Edits to a minibinder against an ABC transporter ATP-binding protein

The target was an ABC transporter ATP-binding protein from Inconstantimicrobium porci, possibly a single domain of it.

Target sequence: MEKIIRVNNLIFGGERGLYWRLSAEENMKYFGDLYRIPDEELKQRIPYLIDIVGLSGREKEKVENFSKGMKQRLQIARSLINKPEVLFLDEPTIGLDPVGARELRSIILKLKSIGTTVILTTHYMYEAYELCDRIALINKGEVIDVDTSRNLKIKYIGNGELFGLYNY

Starting binder sequence: SPEYSAFASQRGDRVSVGLSRNDGRIASVLVFDRPAEAERFLRALERSPQRDHPAVRVLARALREELARQ

The predicted pose of the binder on its target:
């Protein structure tokens, strides 16, 4: 029996952003209603998703008072409201300070551990190595190699010819 | 001009698909152990509410073209 797959993408700069005058939980309720999720389910799902992205205790604060990293985490929680199997993250840590970026990467790893498939783009080699099981190295528009992050470290960190190519 | 590039390749039963920004040097890669799984993913991309997003379009096109090869 084939499982029905729902793809819901987190695409920054997409059709709809967060409503900044609303709280985190009000944003989640709005999008839950938009996807026609029953109120009984939302009562449990909203706190669950807010907790996963590390926003517990802040759910009644207006989004306009959130840091950029907190807004990013709420964007991820919103994208998960309809239970997607695949999540797109476009440059998810760009513009975050180092602490915020590390927190977001930990959340992404947790989502993967509970069964969410994540496709992401990043300019940061260390981020790709941390978050992605397999990576393609690209130079001048051409795919140079595709392998696990572990194997690419072995191939290219030990080979000085290509080591400097990716110095993020 | 397009913001994203995608690739897909099939080697035996393994199907790989990747997505990157055009100015990027790395792409995350999804690997499917069987073509049927890759086909389910393609259908999900095509039915997605975000199917018109440039990243989704290039990913679906690359995967569709690769799966159509014999």
């Amino acid at each position: 029996m084939e499982k029905i797959i729902r793809v819901n993408n987190l695409i920054f700069g997409g059709e709809r952003g967060l409503y900044w005058r609303l709280s985190a939980e009000e944003n989640m309720k709005y999008f839950g209603d938009l996807y026609r999720i029953p109120d009984e389910e939302l009562k449990q799902r909203i706190p669950y998703l807010i907790d996963i992205v590390g926003l517990s205790g802040r759910e009644k604060e207006k989004v306009e008072n959130f840091s950029k990293g907190m807004k990013q985490r709420l964007q991820i929680a919103r994208s998960l409201i309809n239970k997607p199997e695949v999540l797109f993250l476009d440059e998810p840590t760009i513009g975050l300070d180092p602490v915020g970026a590390r927190e977001l990467r930990s959340i992404i790893l947790k989502l993967k551990s509970i069964g969410t498939t994540v496709i992401l783009t990043t300019h940061y080699m260390y981020e790709a190595y941390e978050l992605c099981d397999r990576i393609a190295l690209i130079n001048k528009g051409e795919v140079i190699d595709v392998d696990t992050s572990r194997n690419l470290k072995i191939k290219y960190i030990g080979n000085g010819e290509l080591f400097g190519l990716y110095n993020y | 001009s397009p913001e994203y590039s995608a690739f897909a390749s099939q080697r035996g039963d393994r199907v790989s698909v990747g997505l990157s920004r055009n100015d990027g040097r790395i792409a995350s890669v999804l690997v499917f152990d069987r073509p049927a799984e890759a086909e389910r993913f393609l259908r999900a991309l095509e039915r997605s509410p975000q199917r018109d997003h440039p990243a989704v379009r290039v990913l679906a096109r690359a995967l569709r073209e690769e799966l159509a090869r014999q």

All structures and binding outcomes here were predicted in silico, and none was measured.

Trial 1 made S28V in the starting design, which served as the first parent. S28, on the binder's third strand, hydrogen-bonded to the backbone of target L120. In this binder, S28V was predicted to reduce binding, and the parent was kept. The variant could not be placed reliably on the target. Valine has no hydroxyl, so the likely cost was a missing partner for the target backbone.

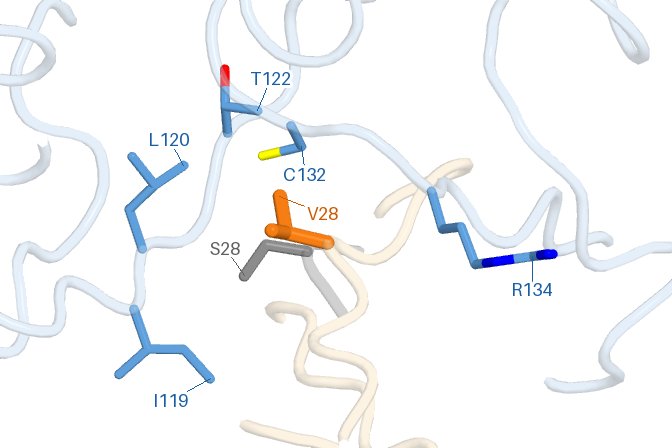
S28V near target I119, L120, T122, C132 and R134, with the old side chain gray, the new one orange and target residues blue. Here and below, any dashes link polar atoms that lie close in one sampled model; a bond that most other predictions lack is treated as absent in the text.

Trial 2 was S16E, on the binder's second strand, where serine had no consistent contact with the target. The model indicated that S16E likely favored complex formation, and the variant became the parent. E16 formed a salt bridge with target R134. A few contacts changed elsewhere, but the simplest inference was that the longer, acidic side chain reached a positive charge that serine had left unpaired.

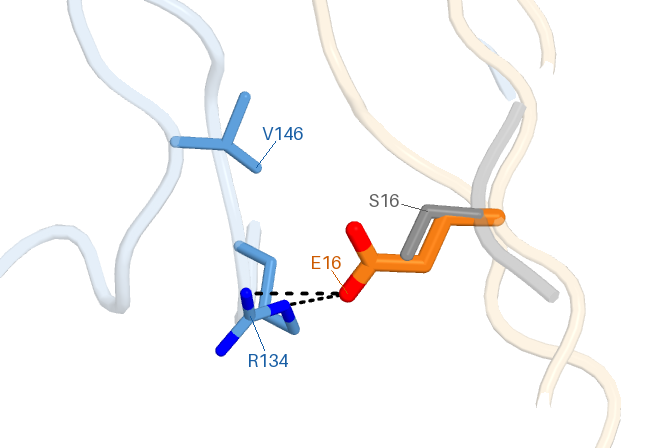
S16E with target R134 and V146.

Trial 3 was S1G, at the binder's N-terminus, which did not engage the target. The model said S1G left the interface essentially intact, and the edit was not kept. Glycine made no lasting contact either. Binder A55 came off target F88, apparently at little cost.

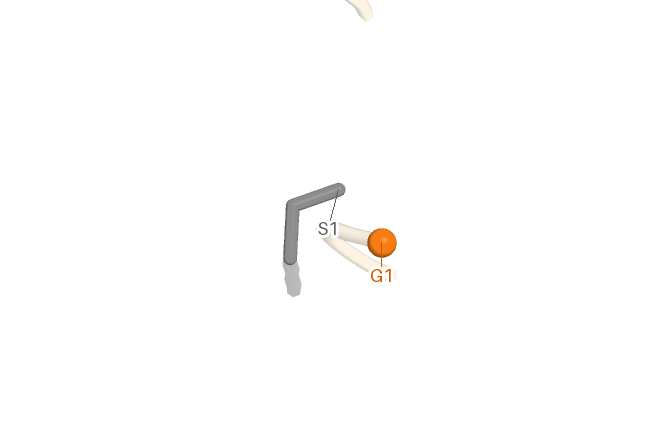
S1G, with no target residue near enough to draw.

Trial 4 was E16V, replacing the second-strand glutamate that paired with target R134. The predicted interaction between the target and the E16V variant suffered badly, so E16 stayed. No dependable bound arrangement emerged. Valine is short and uncharged and could not form the salt bridge. Like the comparison with serine, this suggested that the position benefited from a negative charge beside the arginine.

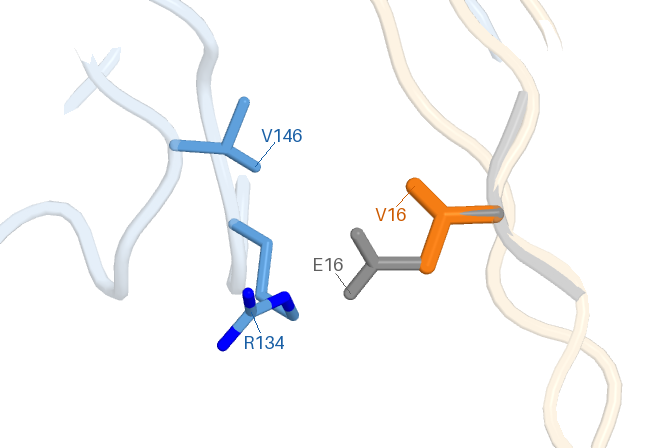
E16V overlaid on the parent's pose, with target R134 and V146.

Trial 5 was R47K, in the binder's first helix, where arginine had no persistent target partner. In this binder, R47K did not appreciably alter predicted binding, and the parent stood. Lysine found no partner either, while contacts elsewhere came and went. Exchanging one long cation for another probably mattered little at a position that was not holding the target.

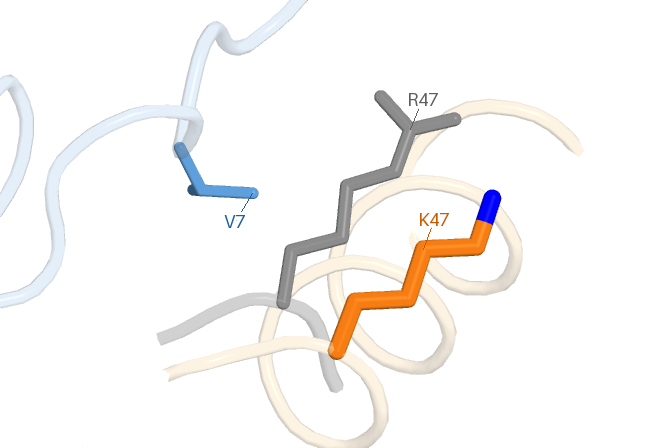
R47K with target V7.

Trial 6 was R21N, on the binder's second strand. R21 formed a salt bridge with target D90 and lay against target E91. The calculation suggested that R21N disfavored complex formation, and it was dropped. N21 hydrogen-bonded to target D90, E91 and T121, but carried no charge. This acidic patch seemed to prefer a positive side chain to a neutral one, even one well supplied with hydrogen bonds.

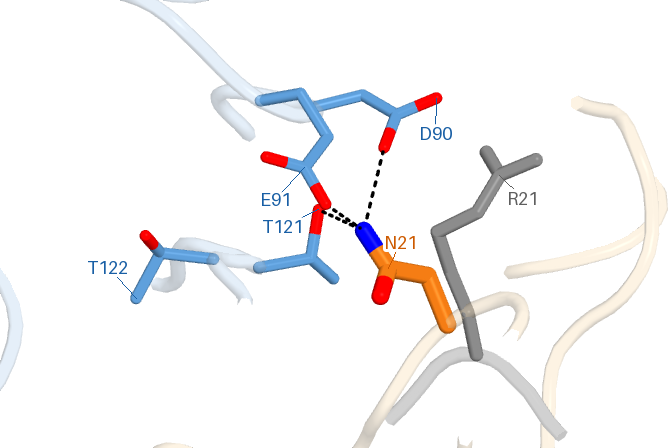
R21N with target D90, E91, T121 and T122.

Trial 7 was Q50D, in the loop after the binder's first helix. In this parent, Q50 rested against target L10 and F12. According to the model, Q50D left the interface about as strong as before, and the parent was retained. The shorter aspartate had no regular target contact, which implied that the glutamine's contacts with L10 and F12 were contributing little.

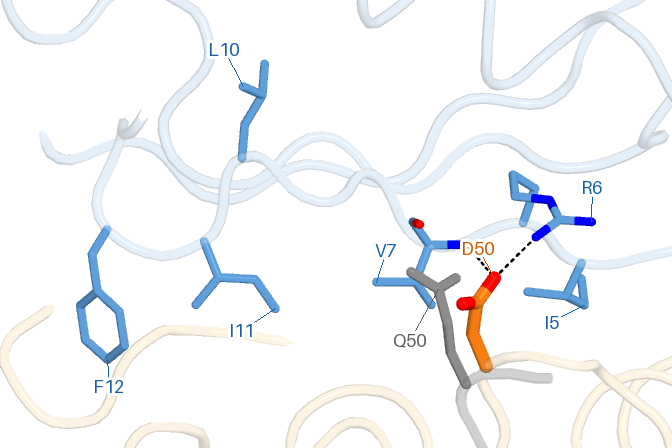
Q50D with target I5, R6, V7, L10, I11 and F12.

Trial 8 was F7I, on the binder's first strand, where the ring covered target A136, V143 and V146. The computed interaction with the F7I variant suffered severely, and F7 was kept. The model found no convincing way to seat the variant. Isoleucine is also hydrophobic, so shape was the likely issue: a smaller, branched side chain could not span the patch as a broad, flat ring did.

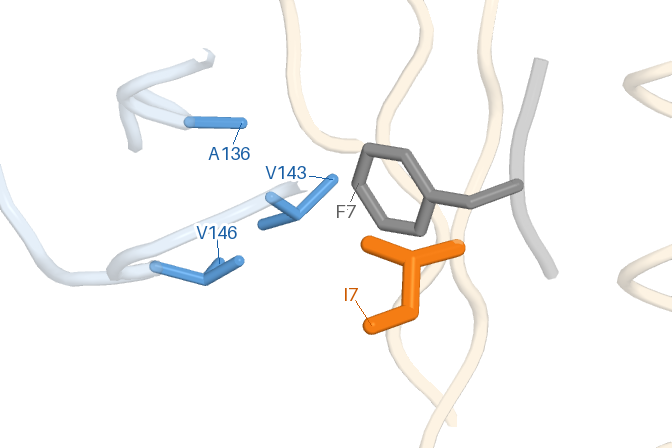
F7I with target A136, V143 and V146.

Trial 9 was R14H, on the binder's second strand. R14 sat close to target R134, one positive charge beside another. In this binder, R14H was predicted to leave binding much the same, and it was not carried forward. Histidine removed that close approach but made no stable contact of its own. Any repulsion between the arginines was probably mild, perhaps because binder E16 offset it.

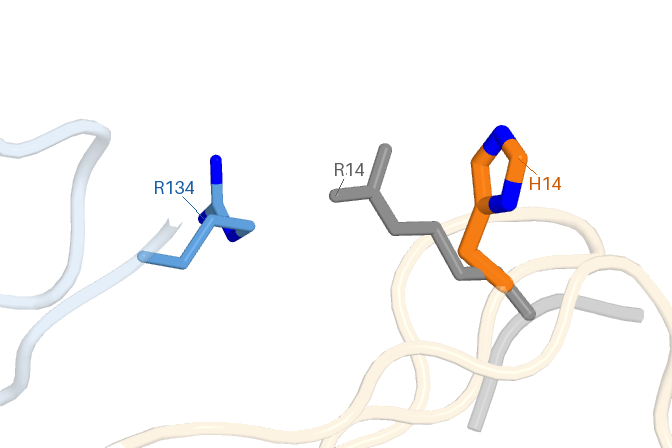
R14H with target R134.

Trial 10 was V29A, on the binder's third strand. V29 made a backbone hydrogen bond with target R134, and its side chain nestled among target R134, I135, A136 and V146. V29A likely disfavored complex formation in the model, and the parent remained. Alanine kept the backbone bond and the contact with R134 but no longer reached the others. The site appeared to need nonpolar bulk as well as strand pairing.

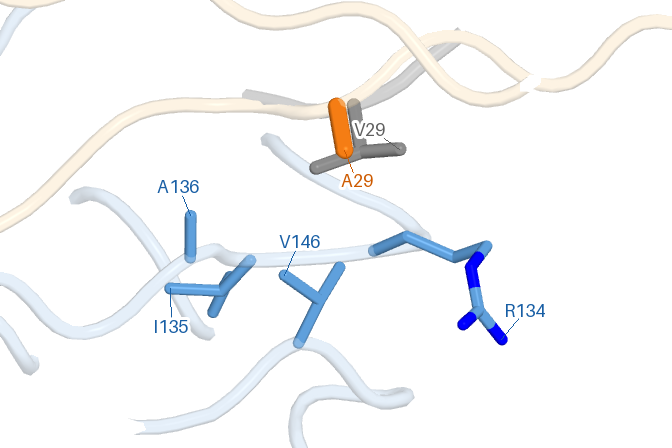
V29A with target R134, I135, A136 and V146.

Trial 11 was S28A. In this parent, the third-strand serine bonded to the backbone of target L120 through both its hydroxyl and its own backbone, and touched target L120 and C132. The model said S28A weakened the interface, so serine stayed. A28 retained only the C132 contact. Since both the smaller alanine and the larger valine had fared worse, the missing hydroxyl was a better explanation than size alone.

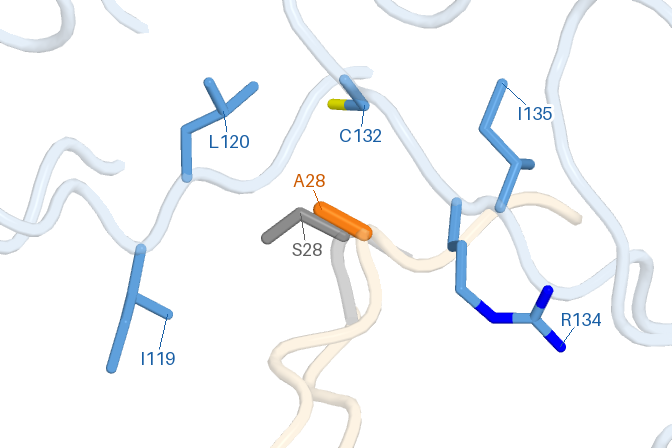
S28A with target I119, L120, C132, R134 and I135.

Trial 12 was L30K, on the binder's third strand, where leucine lay against target T117 and I119. The predicted interaction with the L30K variant benefited greatly, and this variant, which also carried S16E, became the parent. K30 only grazed those residues. Binder F41 now contacted both, and binder L19 reached target T121, while some contacts elsewhere were lost. The flexible lysine may have made room for the F41 ring, though the contacts did not fully explain so large a gain.

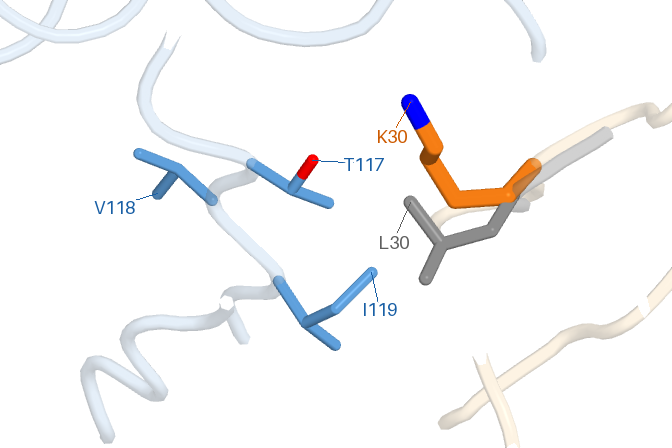
L30K with target T117, V118 and I119.

Trial 13 was A27V, on the binder's third strand, where A27 paired backbone to backbone with target A136. In this binder, A27V sharply reduced predicted binding and was discarded. No trustworthy placement was obtained. Valine usually suits strands and offers the same backbone groups, so its extra bulk probably crowded a spot where the two chains had to approach closely.

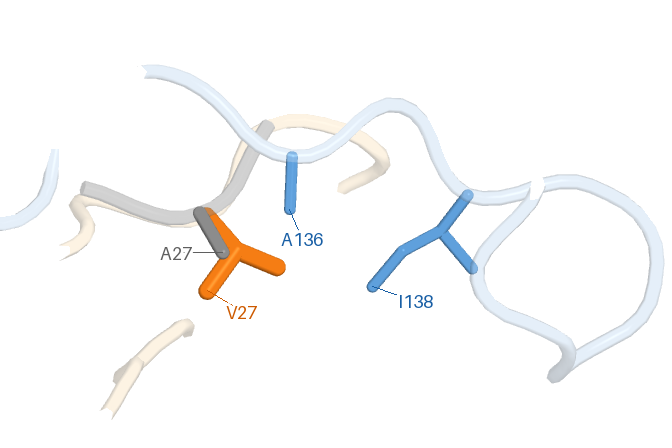
A27V with target A136 and I138.

Trial 14 was S20V, on the binder's second strand, where serine only brushed target T121 and I138. The prediction was that S20V strongly disfavored complex formation, and the parent was unchanged. V20 settled against target I138, a seemingly suitable hydrophobic contact that did not account for the result. Branching may have been hard to accommodate, or the hydroxyl may have helped the binder hold its shape.

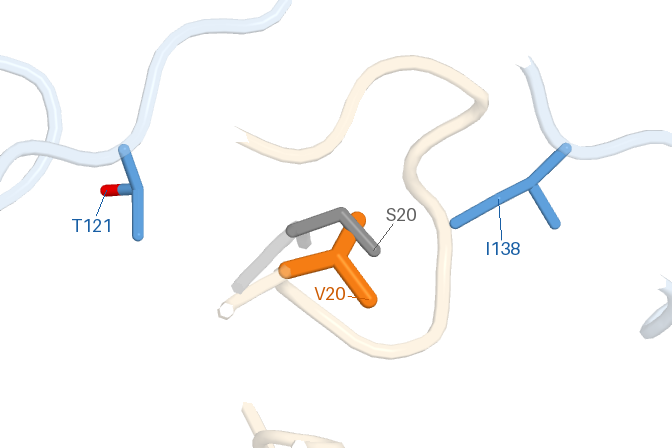
S20V with target T121 and I138.

Trial 15 was P49E, in the loop after the binder's first helix. Proline made only glancing contact with target Y35, N82 and P84. The model said P49E left the strength of the interface roughly unchanged, and the edit was not adopted. E49 hydrogen-bonded to target Y35 and formed a salt bridge with target R78. These bonds may have been offset by the cost of shedding water or of losing proline's rigidity.

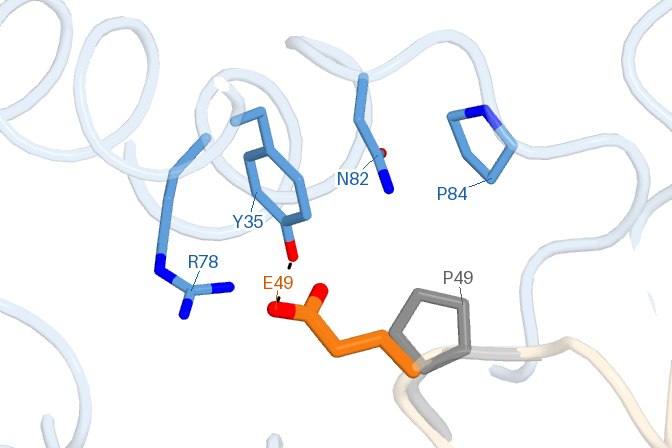
P49E with target Y35, R78, N82 and P84.

Trial 16 was F41P, in the binder's first helix, where the ring sat on target V86, T117 and I119. The modelled interaction with the F41P variant suffered heavily, and F41 was retained. Proline scarcely reached V86, the binder shifted on the target, and binder Q50 lost its hold on target F88. Proline both removes the aromatic surface and disrupts helical hydrogen bonding, and either could have been responsible.

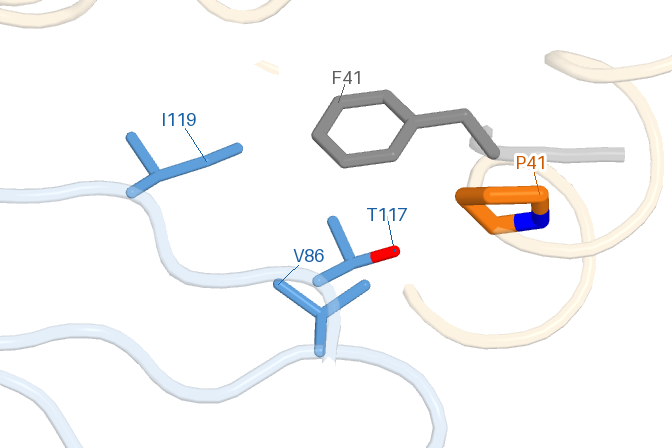
F41P with target V86, T117 and I119.

Trial 17 was V29T, at the third-strand valine that paired with the backbone of target R134 and filled the space beside target I135, A136 and V146. In this binder, V29T was predicted to reduce binding greatly, and it was set aside. T29 kept the backbone bond but lost the side-chain packing. Threonine has nearly valine's shape, with a hydroxyl in place of a methyl. Together with V29A, this suggested that the site required both adequate size and a nonpolar surface.

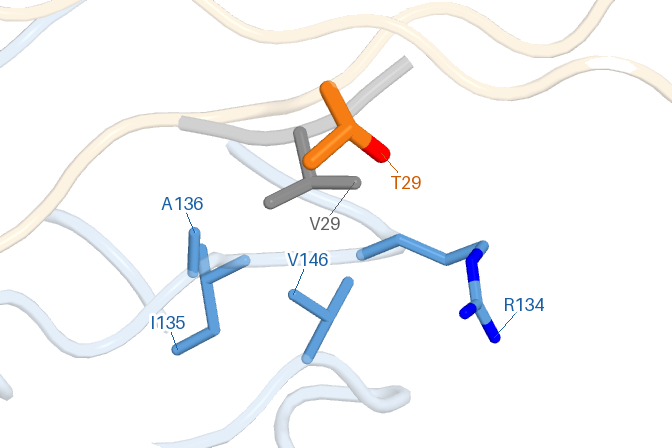
V29T with target R134, I135, A136 and V146.

Trial 18 was Q50N. In this parent, the binder's loop glutamine lay against target F88 and hydrogen-bonded to its backbone. Q50N was computed to disfavor complex formation strongly, and the parent held. N50 touched target F12 instead, the binder moved, and binder F41 lost target T117 and I119. The shorter amide probably could not reach the F88 backbone. The equally short aspartate had been tolerated in trial 7, but Q50 had not made that bond in the earlier parent.

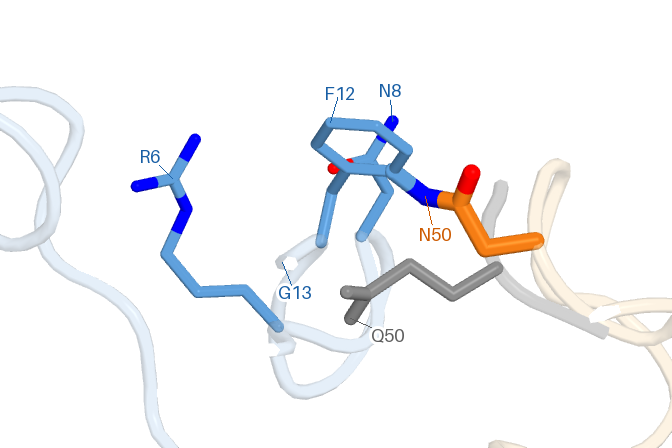
Q50N, with the parent laid onto the variant's pose, near target R6, N8, F12 and G13.

The best design overall was S16E+L30K. Its predicted binding was far better than that of the starting design, and its interface was modelled with confidence.

Final binder sequence: SPEYSAFASQRGDRVEVGLSRNDGRIASVKVFDRPAEAERFLRALERSPQRDHPAVRVLARALREELARQ

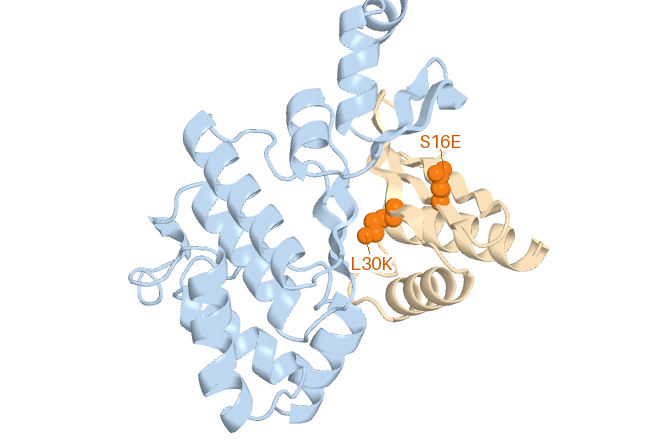
The final complex, with the target pale blue, the binder pale orange and the side chains that differ from the start as orange spheres.

The predictions favored a binder that laid its third strand along the target, with backbone bonds from binder R25, A27 and V29 to target I138, A136 and R134. That strand did best with small alanine at 27, a serine hydroxyl at 28 for the target L120 backbone, and nonpolar valine at 29. Lysine was preferred to leucine at 30, possibly through an indirect effect.

Around the strand, the predictions favored aromatic rings at binder 7, over target A136, and binder 41, over target V86, T117 and I119. They also favored an acid at binder 16 for target R134, a positive side chain at binder 21 for target D90 and, with K30 present, a glutamine at binder 50 long enough to reach the target F88 backbone. Binder positions 1, 14, 47 and 49 tolerated the substitutions tried, and new polar bonds alone did not ensure a predicted gain. The changes to avoid were valine at binder 20 or 27, loss of the hydroxyl at 28, a smaller or polar residue at 29, loss of either ring, proline at 41, asparagine at 50, and removal of the charge at 16 or 21.